# Designing a minibinder for a Devosia 2'-5' RNA ligase

The starting design is a 71-residue helical minibinder that lies against the 2'-5' RNA ligase from Devosia, mainly through its third helix. All structures and binding outcomes here are inferred by computation, not observed in experiments.

Target sequence: MALAVSLIFDDDIDKAVRQIWQMLAAEGVCDVMQGLGYPPHVSLLVSDDDAIEADLRSMMAALSQIRAMDLMLGPVRHFPDTSIVWLNCDGGAALMDLHRHLADRAPAGAIRPHYQPGQWTPHVTLQMTGDRVRGEALASSAWSLPRRGRAVRLELARFMPVVPLAGIALS

Starting design: MLGEIIKIEEYTEEELVDYLKKFAKKNNMEISEEDAKEFAKILLKQGGRIDDKKLRFYLAFFLEEQKKKRQ

The two are predicted to dock like this:
Amino acid sequence: MALAVSLIFDDDIDKAVRQIWQMLAAEGVCDVMQGLGYPPHVSLLVSDDDAIEADLRSMMAALSQIRAMDLMLGPVRHFPDTSIVWLNCDGGAALMDLHRHLADRAPAGAIRPHYQPGQWTPHVTLQMTGDRVRGEALASSAWSLPRRGRAVRLELARFMPVVPLAGIALS
Amino acid sequence: MLGEIIKIEEYTEEELVDYLKKFAKKNNMEISEEDAKEFAKILLKQGGRIDDKKLRFYLAFFLEEQKKKRQ
């Protein structure tokens, strides 16, 4: 079980990523992302510590008037020694500043190491299991050029089960 | 889809660990004793009911995240 604070995309990118999930499932590569029940997203923070939910809610409530931001999505990549295939996500200083702001305010030691400032790789997950080489090739063919998307919502959710807990529209 | 509904509260941690190891093998997933124990504790804390299709998605997601965390 984990708590995550994530950016959620405009309808155009949401649909495009879900189409990749559907294609990977139809090809028999991976149906996990399609089956989880959470929209396409970029996680800014992830914690395995249930005790910080109230802190994360307070951090969310303290954020006001965060602007919607543009992100460049792609190329398709993978994490070594896993079957995780993902879209690279580049939001420049705006994205990195938001991540650092949240990470600096989270309870010490509560955030997974890969989500610490300087260790964080922003990404949109396409595949969690299955044939990584085949899945990466299929996804790369379907997402052959970087694509601009807009992050329009910041959301706190619990994973397993997937439960949205709090959210802020970005304007 | 022919799924069983598992009533989590009817099982001890040890029973769930045994179930998860068999379930993983049936679904061609590799699971360590340690990961099975950790996931069983997550299920017990959550309680309630889960069908085996949803269980497969959650377990697959969990196991892959465990590989990432070990990096």
């Amino acid at each position: 079980m984990a708590l995550a604070v994530s950016l959620i995309f405009d309808d155009d990118i949401d649909k495009a990523v879900r189409q990749i999930w559907q294609m990977l499932a139809a090809e028999g590569v991976c149906d996990v992302m399609q089956g989880l029940g959470y929209p396409p997203h970029v996680s800014l923070l992830v914690s395995d510590d249930d005790a910080i939910e109230a802190d994360l809610r307070s951090m969310m409530a303290a954020l006001s008037q965060i602007r919607a931001m543009d992100l460049m999505l792609g190329p398709v990549r993978h994490f070594p020694d896993t079957s995780i295939v993902w879209l690279n996500c580049d939001g420049g200083a705006a994205l990195m500043d938001l991540h650092r702001h949240l990470a600096d305010r989270a309870p010490a030691g509560a955030i997974r190491p890969h989500y610490q400032p300087g260790q964080w790789t922003p990404h949109v997950t396409l595949q969690m299991t299955g044939d990584r080489v085949r899945g990466e090739a299929l996804a790369s063919s379907a997402w052959s050029l970087p694509r601009r998307g807009r992050a329009v919502r910041l959301e706190l959710a619990r994973f397993m089960p997937v439960v949205p807990l709090a959210g802020i529209a970005l304007s | 889809m022919l799924g069983e509904i598992i009533k989590i509260e009817e099982y001890t941690e040890e029973e769930l660990v045994d179930y998860l190891k068999k379930f993983a093998k049936k679904n061609n997933m590799e699971i360590s004793e340690e990961d099975a124990k950790e996931f069983a504790k997550i299920l017990l804390k959550q309680g309630g009911r889960i069908d085996d299709k949803k269980l497969r998605f959650y377990l697959a997601f969990f196991l892959e995240e465990q590989k990432k965390k070990r990096q």

On binder helix 3, F57, Y58, F61 and F62 cover a largely nonpolar patch that includes target V32, G35, L36, M128 and M160. Binder R56, E65 and K69 form salt bridges with target D31, R112 and D48, respectively. Helix 2 adds I42 against target M1 and K45 paired with target D50.

Mutations always refer to the binder. Each design is built on, and compared with, the best so far, called the incumbent.

## Design 1

What does R56K do in helix 3?

Result: Predicted affinity falls sharply. R56 pairs with target D31, whereas lysine finds no lasting partner. Charge alone seems insufficient, and arginine's reach and broad guanidinium group may matter. The starting design remains the incumbent.

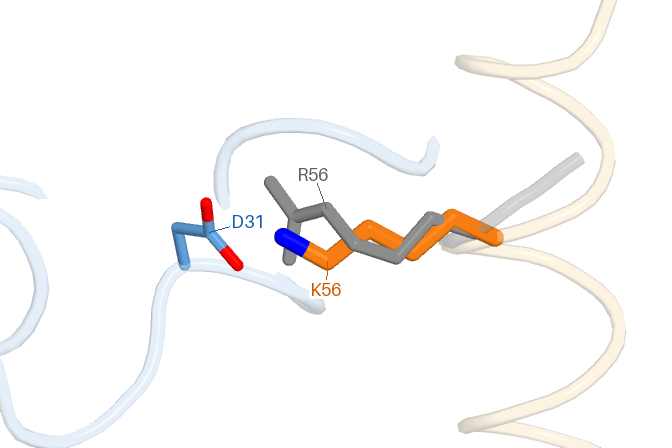
R56K near target D31, with the old side chain gray, the new one orange and target residues blue, as in all close-ups. Here and below, any dashes link polar atoms that lie close in one sampled model; the text goes by what most predictions agree on, which may be fewer bonds.

## Design 2

How does Q46V+R56Y+A60N fare?

Result: It is predicted to destabilize the complex severely, and is dropped. No reliable placement of the binder emerges. In the incumbent, Q46 rests on target P161 and A60 grazes V32 and T129. Tyrosine cannot reproduce R56's salt bridge, a plausible cause, though the other mutations may contribute.

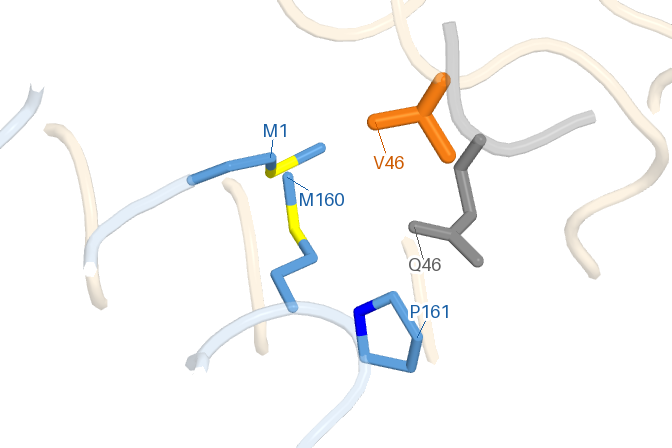
Q46V beside target M1, M160 and P161.

## Design 3

What follows from R56H+E64Y?

Result: The modelled interaction gets far weaker, with no trustworthy binding geometry. Histidine is shorter than arginine and mostly neutral, a poor partner for target D31. E64 fits against target T82, S83, I84 and M128 and hydrogen-bonds to the S83 backbone, where a bulky ring may not fit. Neither mutation is kept.

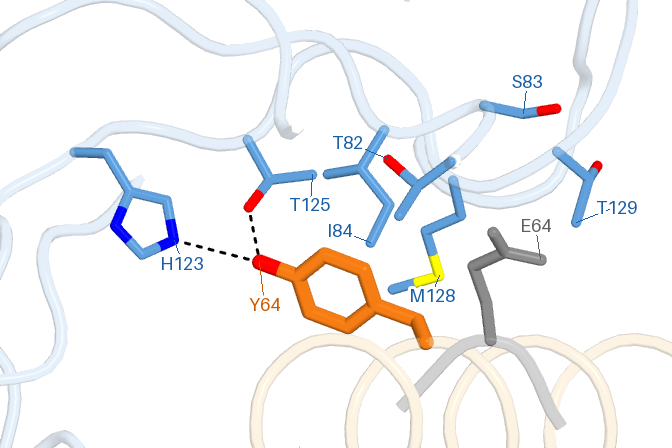
E64Y among target residues including T82, S83, I84 and M128.

## Design 4

What is the effect of I42Y+E65A+Q71E?

Result: Predicted affinity falls steeply, so the incumbent stands. The mutations alter I42's contact with target M1, remove the charge that pairs with R112, and put an acid where Q71 hydrogen-bonds to the P80 backbone. The binder's position becomes too uncertain to say which matters.

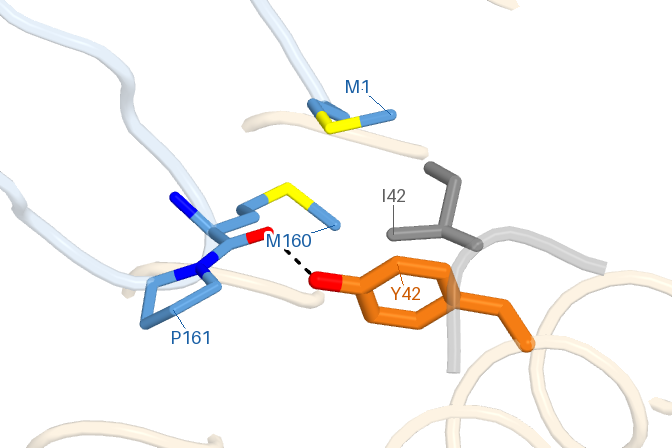
I42Y near target M1, M160 and P161.

## Design 5

How does helix 3 respond to F61Y+K69Q?

Result: Predicted affinity rises, making this the incumbent. Y61 keeps an aromatic ring against target V32, L36 and M128, and here touches M33 in place of F159. Q69 gives up the salt bridge with target D48 but still lies against R112, without lysine's like charge. Better packing or less repulsion could explain the gain.

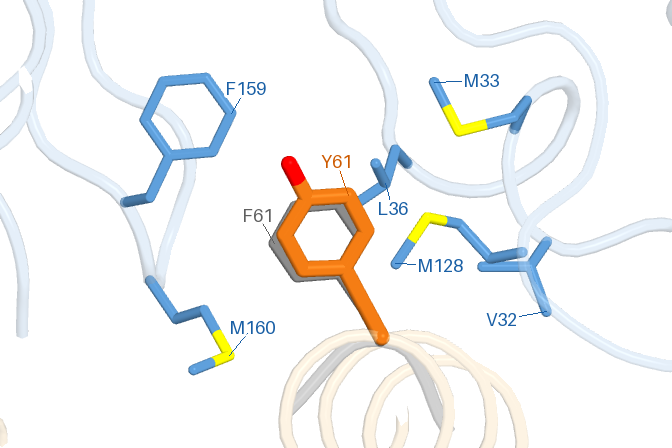
F61Y with target V32, M33, L36, M128, F159 and M160.

## Design 6

What happens with Q46I+K54W+Y58W?

Result: The modelled interaction gets much weaker, and the mutations are discarded. I46 gains packing on target M160, but W54 only brushes it and loses K54's hydrogen bond to the G35 backbone. W58 trades target P161 for V162. The K45 salt bridge also disappears, as do F57's contact with target D31 and Y61's with L36, suggesting that the added bulk shifts the binder.

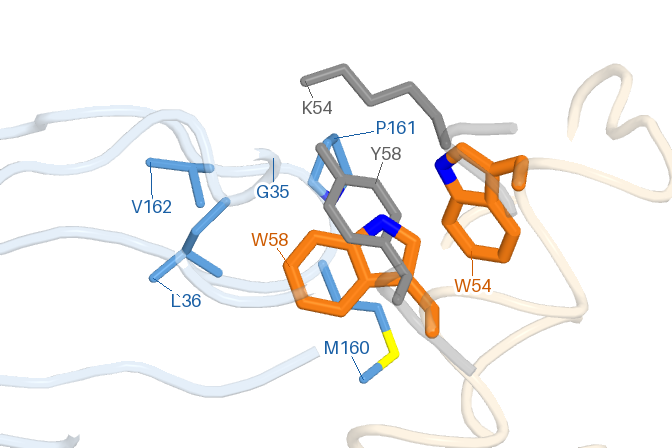
Y58W and K54W near target G35, L36, M160, P161 and V162.

## Design 7

Where does K45F+A60T lead?

Result: The pair is predicted to destabilize the complex greatly and is set aside. No dependable bound arrangement is found. Phenylalanine cannot replace K45's salt bridge with target D50, and branched threonine may crowd V32 and T129, which A60 only skims. Either could be responsible.

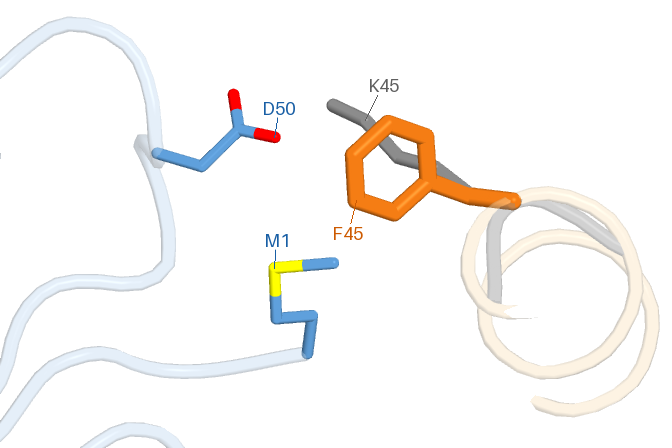
K45F, overlaid on the incumbent's pose, near target M1 and D50.

## Design 8

What does K68W do near the end of helix 3?

Result: The modelled interaction gets stronger, and W68 joins the incumbent. Tryptophan keeps lysine's packing on target F79 and I84 and its backbone hydrogen bond to H114. It adds packing on H114, Y115 and H123 and a further hydrogen bond to H114. The broad indole probably suits this ring-rich pocket, although binder E65 loses touch with target M128.

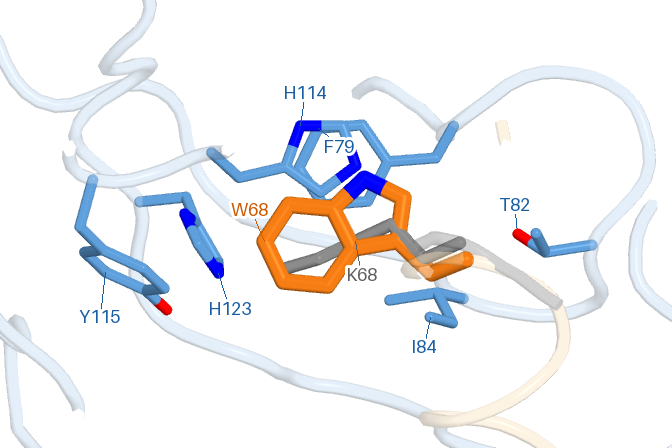
K68W among target F79, I84, H114, Y115 and H123.

## Design 9

How does Y61T+W68S compare?

Result: Predicted affinity falls a long way, and the incumbent is unchanged. The binder has no credible placement. Small polar residues replace rings in both the target's V32/M128 patch and its F79/H114 pocket, probably leaving too little nonpolar surface to bury.

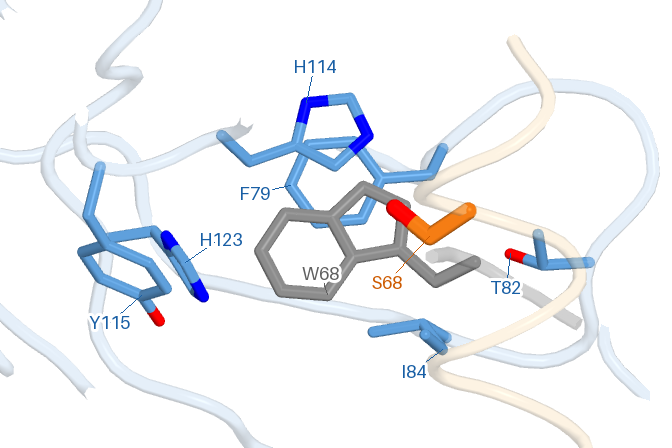
W68S with target F79, I84, H114, Y115 and H123.

## Design 10

What comes of I42V+Y61G?

Result: It is predicted to destabilize the complex and is not kept. V42 still meets target M1 and adds M160, but G61 hardly reaches V32 and M128. Hydrogen bonds from binder Q46, W68 and Q69 are lost, while F39 and K45 gain packing. The missing ring is the likelier cause, and glycine also favors helices poorly.

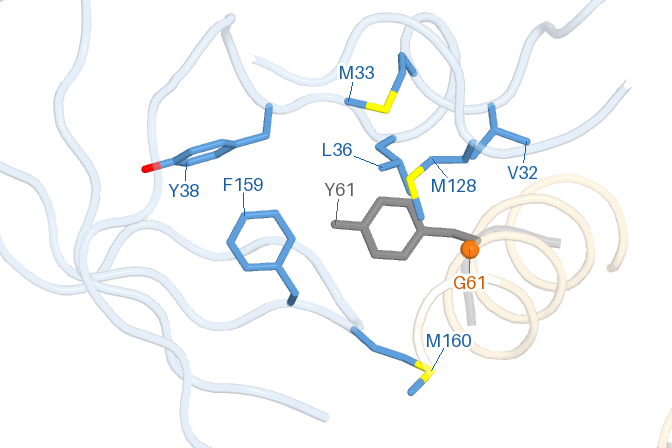
Y61G facing target V32, M33, L36, M128, F159 and M160.

## Design 11

What is the outcome of F57E+Y61M+W68K?

Result: The modelled interaction weakens drastically, so all three are dropped. E57 puts a negative charge beside target D31. M61 keeps target V32, M128 and M160 but loses M33, L36 and F159. K68 hydrogen-bonds to target Y115 yet covers less of the pocket, and binder Y58 leaves L36 and P161. Repulsion and thinner packing may both count.

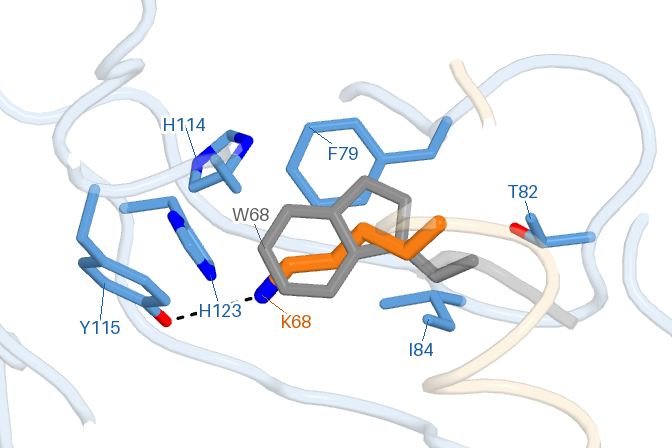
W68K near target F79, I84, H114, Y115 and H123.

## Design 12

What does E65I change in helix 3?

Result: Predicted affinity holds about level, and the incumbent keeps E65. Isoleucine exchanges the salt bridge with target R112 for packing on M128. That bridge therefore seems replaceable when a nonpolar contact compensates.

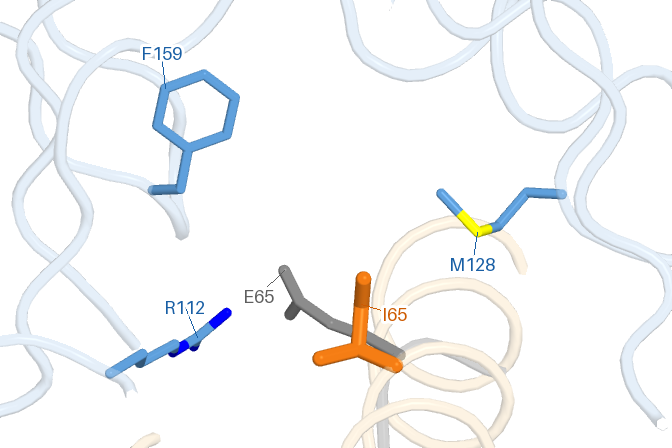
E65I with target R112, M128 and F159.

## Design 13

How does I42Y+K54E+Y61Q perform?

Result: Predicted affinity falls heavily, leaving the incumbent in place. Y42 keeps target M1 and gains packing and a backbone hydrogen bond with M160, while E54 loses K54's light touch on G35. Q61 retains only target M128, and binder Y58 slips off L36. Stripping the nonpolar patch plausibly outweighs the new contacts.

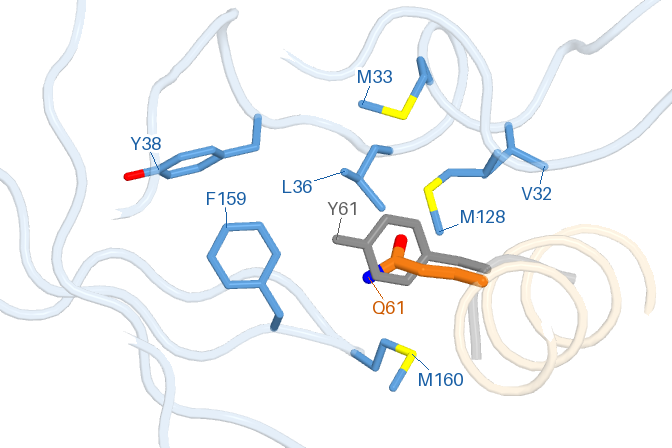
Y61Q beside target V32, M33, L36, M128, F159 and M160.

## Design 14

What results from R56E+F57S+K67R?

Result: The modelled interaction gets weaker, and the design is set aside. E56 cannot pair with target D31. S57 only skims V32 and L36, where F57 covered D31 and G35, and R67 remains peripheral. The contacts do not explain why this costs less than R56K did on the starting design.

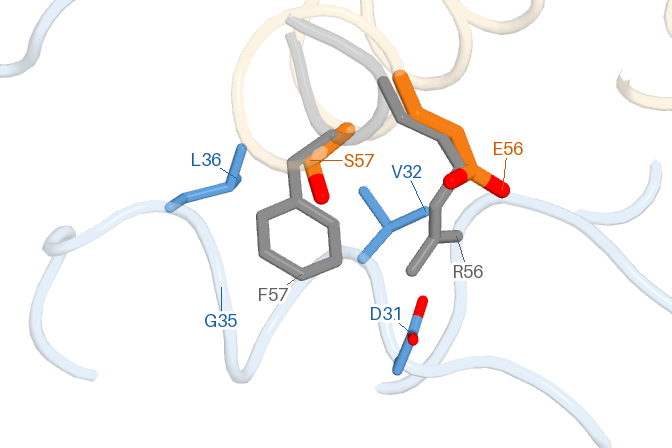
F57S and R56E near target D31, V32, G35 and L36.

## Design 15

What does Q46A+F57I+E65D bring?

Result: It is predicted to stabilize the complex and becomes the incumbent. A46 rests on target P161, replacing Q46's hydrogen bond to the M160 backbone. I57 keeps D31 and G35 and adds V32, while D65 preserves the R112 salt bridge. Binder F39 and F62 now pack on target M160, and Y58 hydrogen-bonds to the V162 backbone. Smaller side chains may let the helices seat more closely, but no single mutation can be credited.

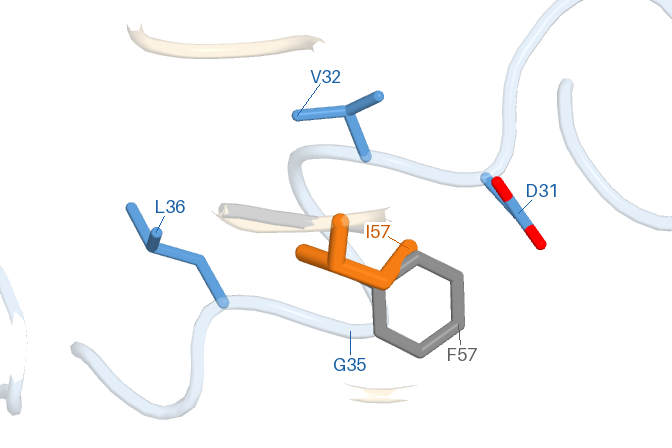
F57I with target D31, V32, G35 and L36.

## Design 16

What does K67R do on its own?

Result: Predicted affinity is essentially unchanged, so K67 stays. Lysine grazes target D81 and T82, and arginine settles against T82 without forming a salt bridge. This edge position appears to accept either.

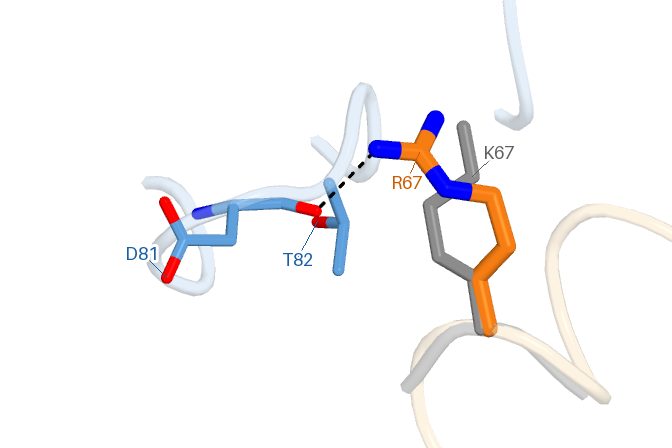
K67R beside target D81 and T82.

## Design 17

How does E14K+M29L+E38K fare?

Result: The modelled interaction is about as strong as before, and the incumbent stays. These positions, in helix 1, a loop and helix 2, make no sustained target contact before or after, which probably explains why even charge reversals matter little.

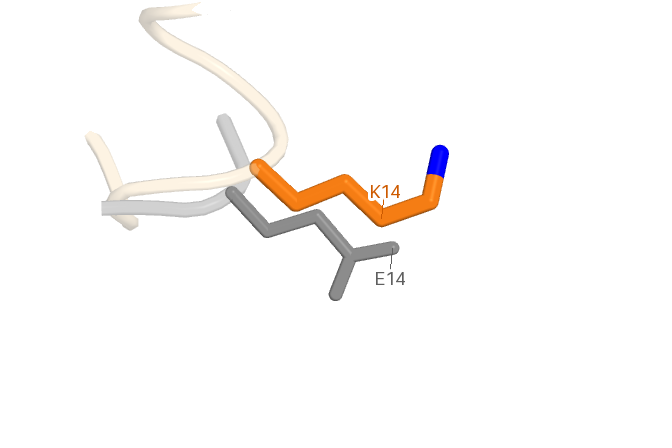
E14K, with no target residue close enough to draw.

## Design 18

What happens with W68K+Q69K?

Result: Predicted affinity stays about the same, and the incumbent is retained. K68 loses packing on target H114, Y115 and H123. K69 regains the D48 salt bridge but trades a hydrogen bond with R112 for a like-charge encounter. The bridge may offset the lost packing, or tryptophan's advantage may depend on the surrounding sequence.

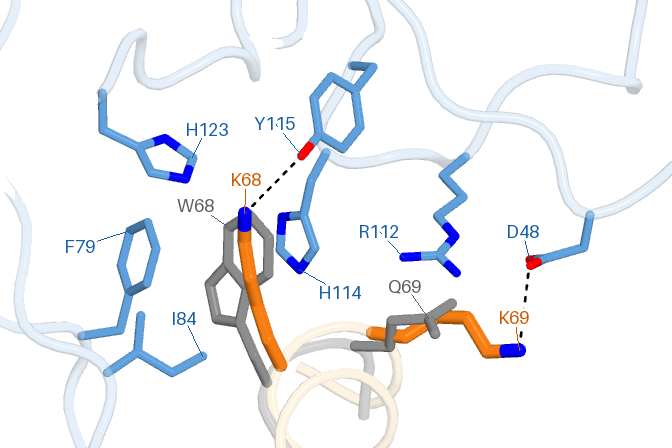
W68K and Q69K near target D48, F79, I84, R112, H114, Y115 and H123.

## What this target wants

The best overall is design 15, carrying Q46A+F57I+F61Y+E65D+K68W+K69Q. Its predicted affinity is far above the start's, and its interface is modelled with confidence.

Final design: MLGEIIKIEEYTEEELVDYLKKFAKKNNMEISEEDAKEFAKILLKAGGRIDDKKLRIYLAYFLEDQKWQRQ

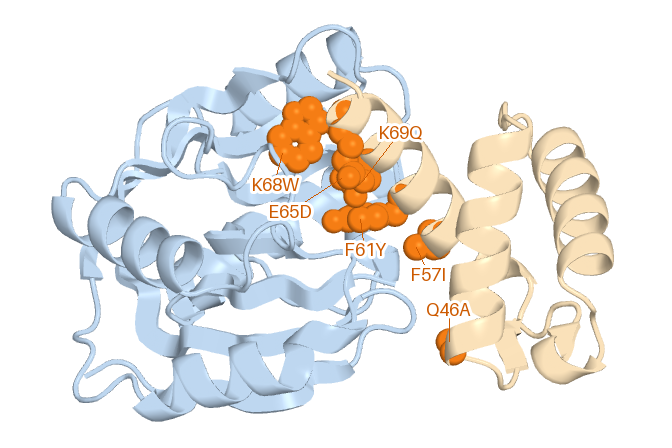
The final complex, with the target pale blue, the binder pale orange and side chains that differ from the start as orange spheres.

The predictions favor a nonpolar core on binder helix 3: an aromatic ring at 61 against target V32, M33, L36 and M128, flanked by I57 and Y58. Every design lacking that ring loses predicted affinity, though each also carries other mutations. Tryptophan at 68 suits the target's F79/H114 pocket and gives the only gain traced to one mutation, although lysines at both 68 and 69 do about as well in the final sequence.

Around the core, the predictions favor arginine at 56 for target D31, where even lysine falls short. K45 facing target D50 and E64 at the S83 backbone are worth keeping, on less direct evidence. Position 65 accepts an acid facing target R112 or isoleucine against M128, and small alanine at 46 fits beside P161.

They argue against small or polar replacements for the ring at 61, acids at 56 or 57 near target D31, and added bulk at 54 and 58 together. The changes tried at 67 and away from the interface offer no predicted gain.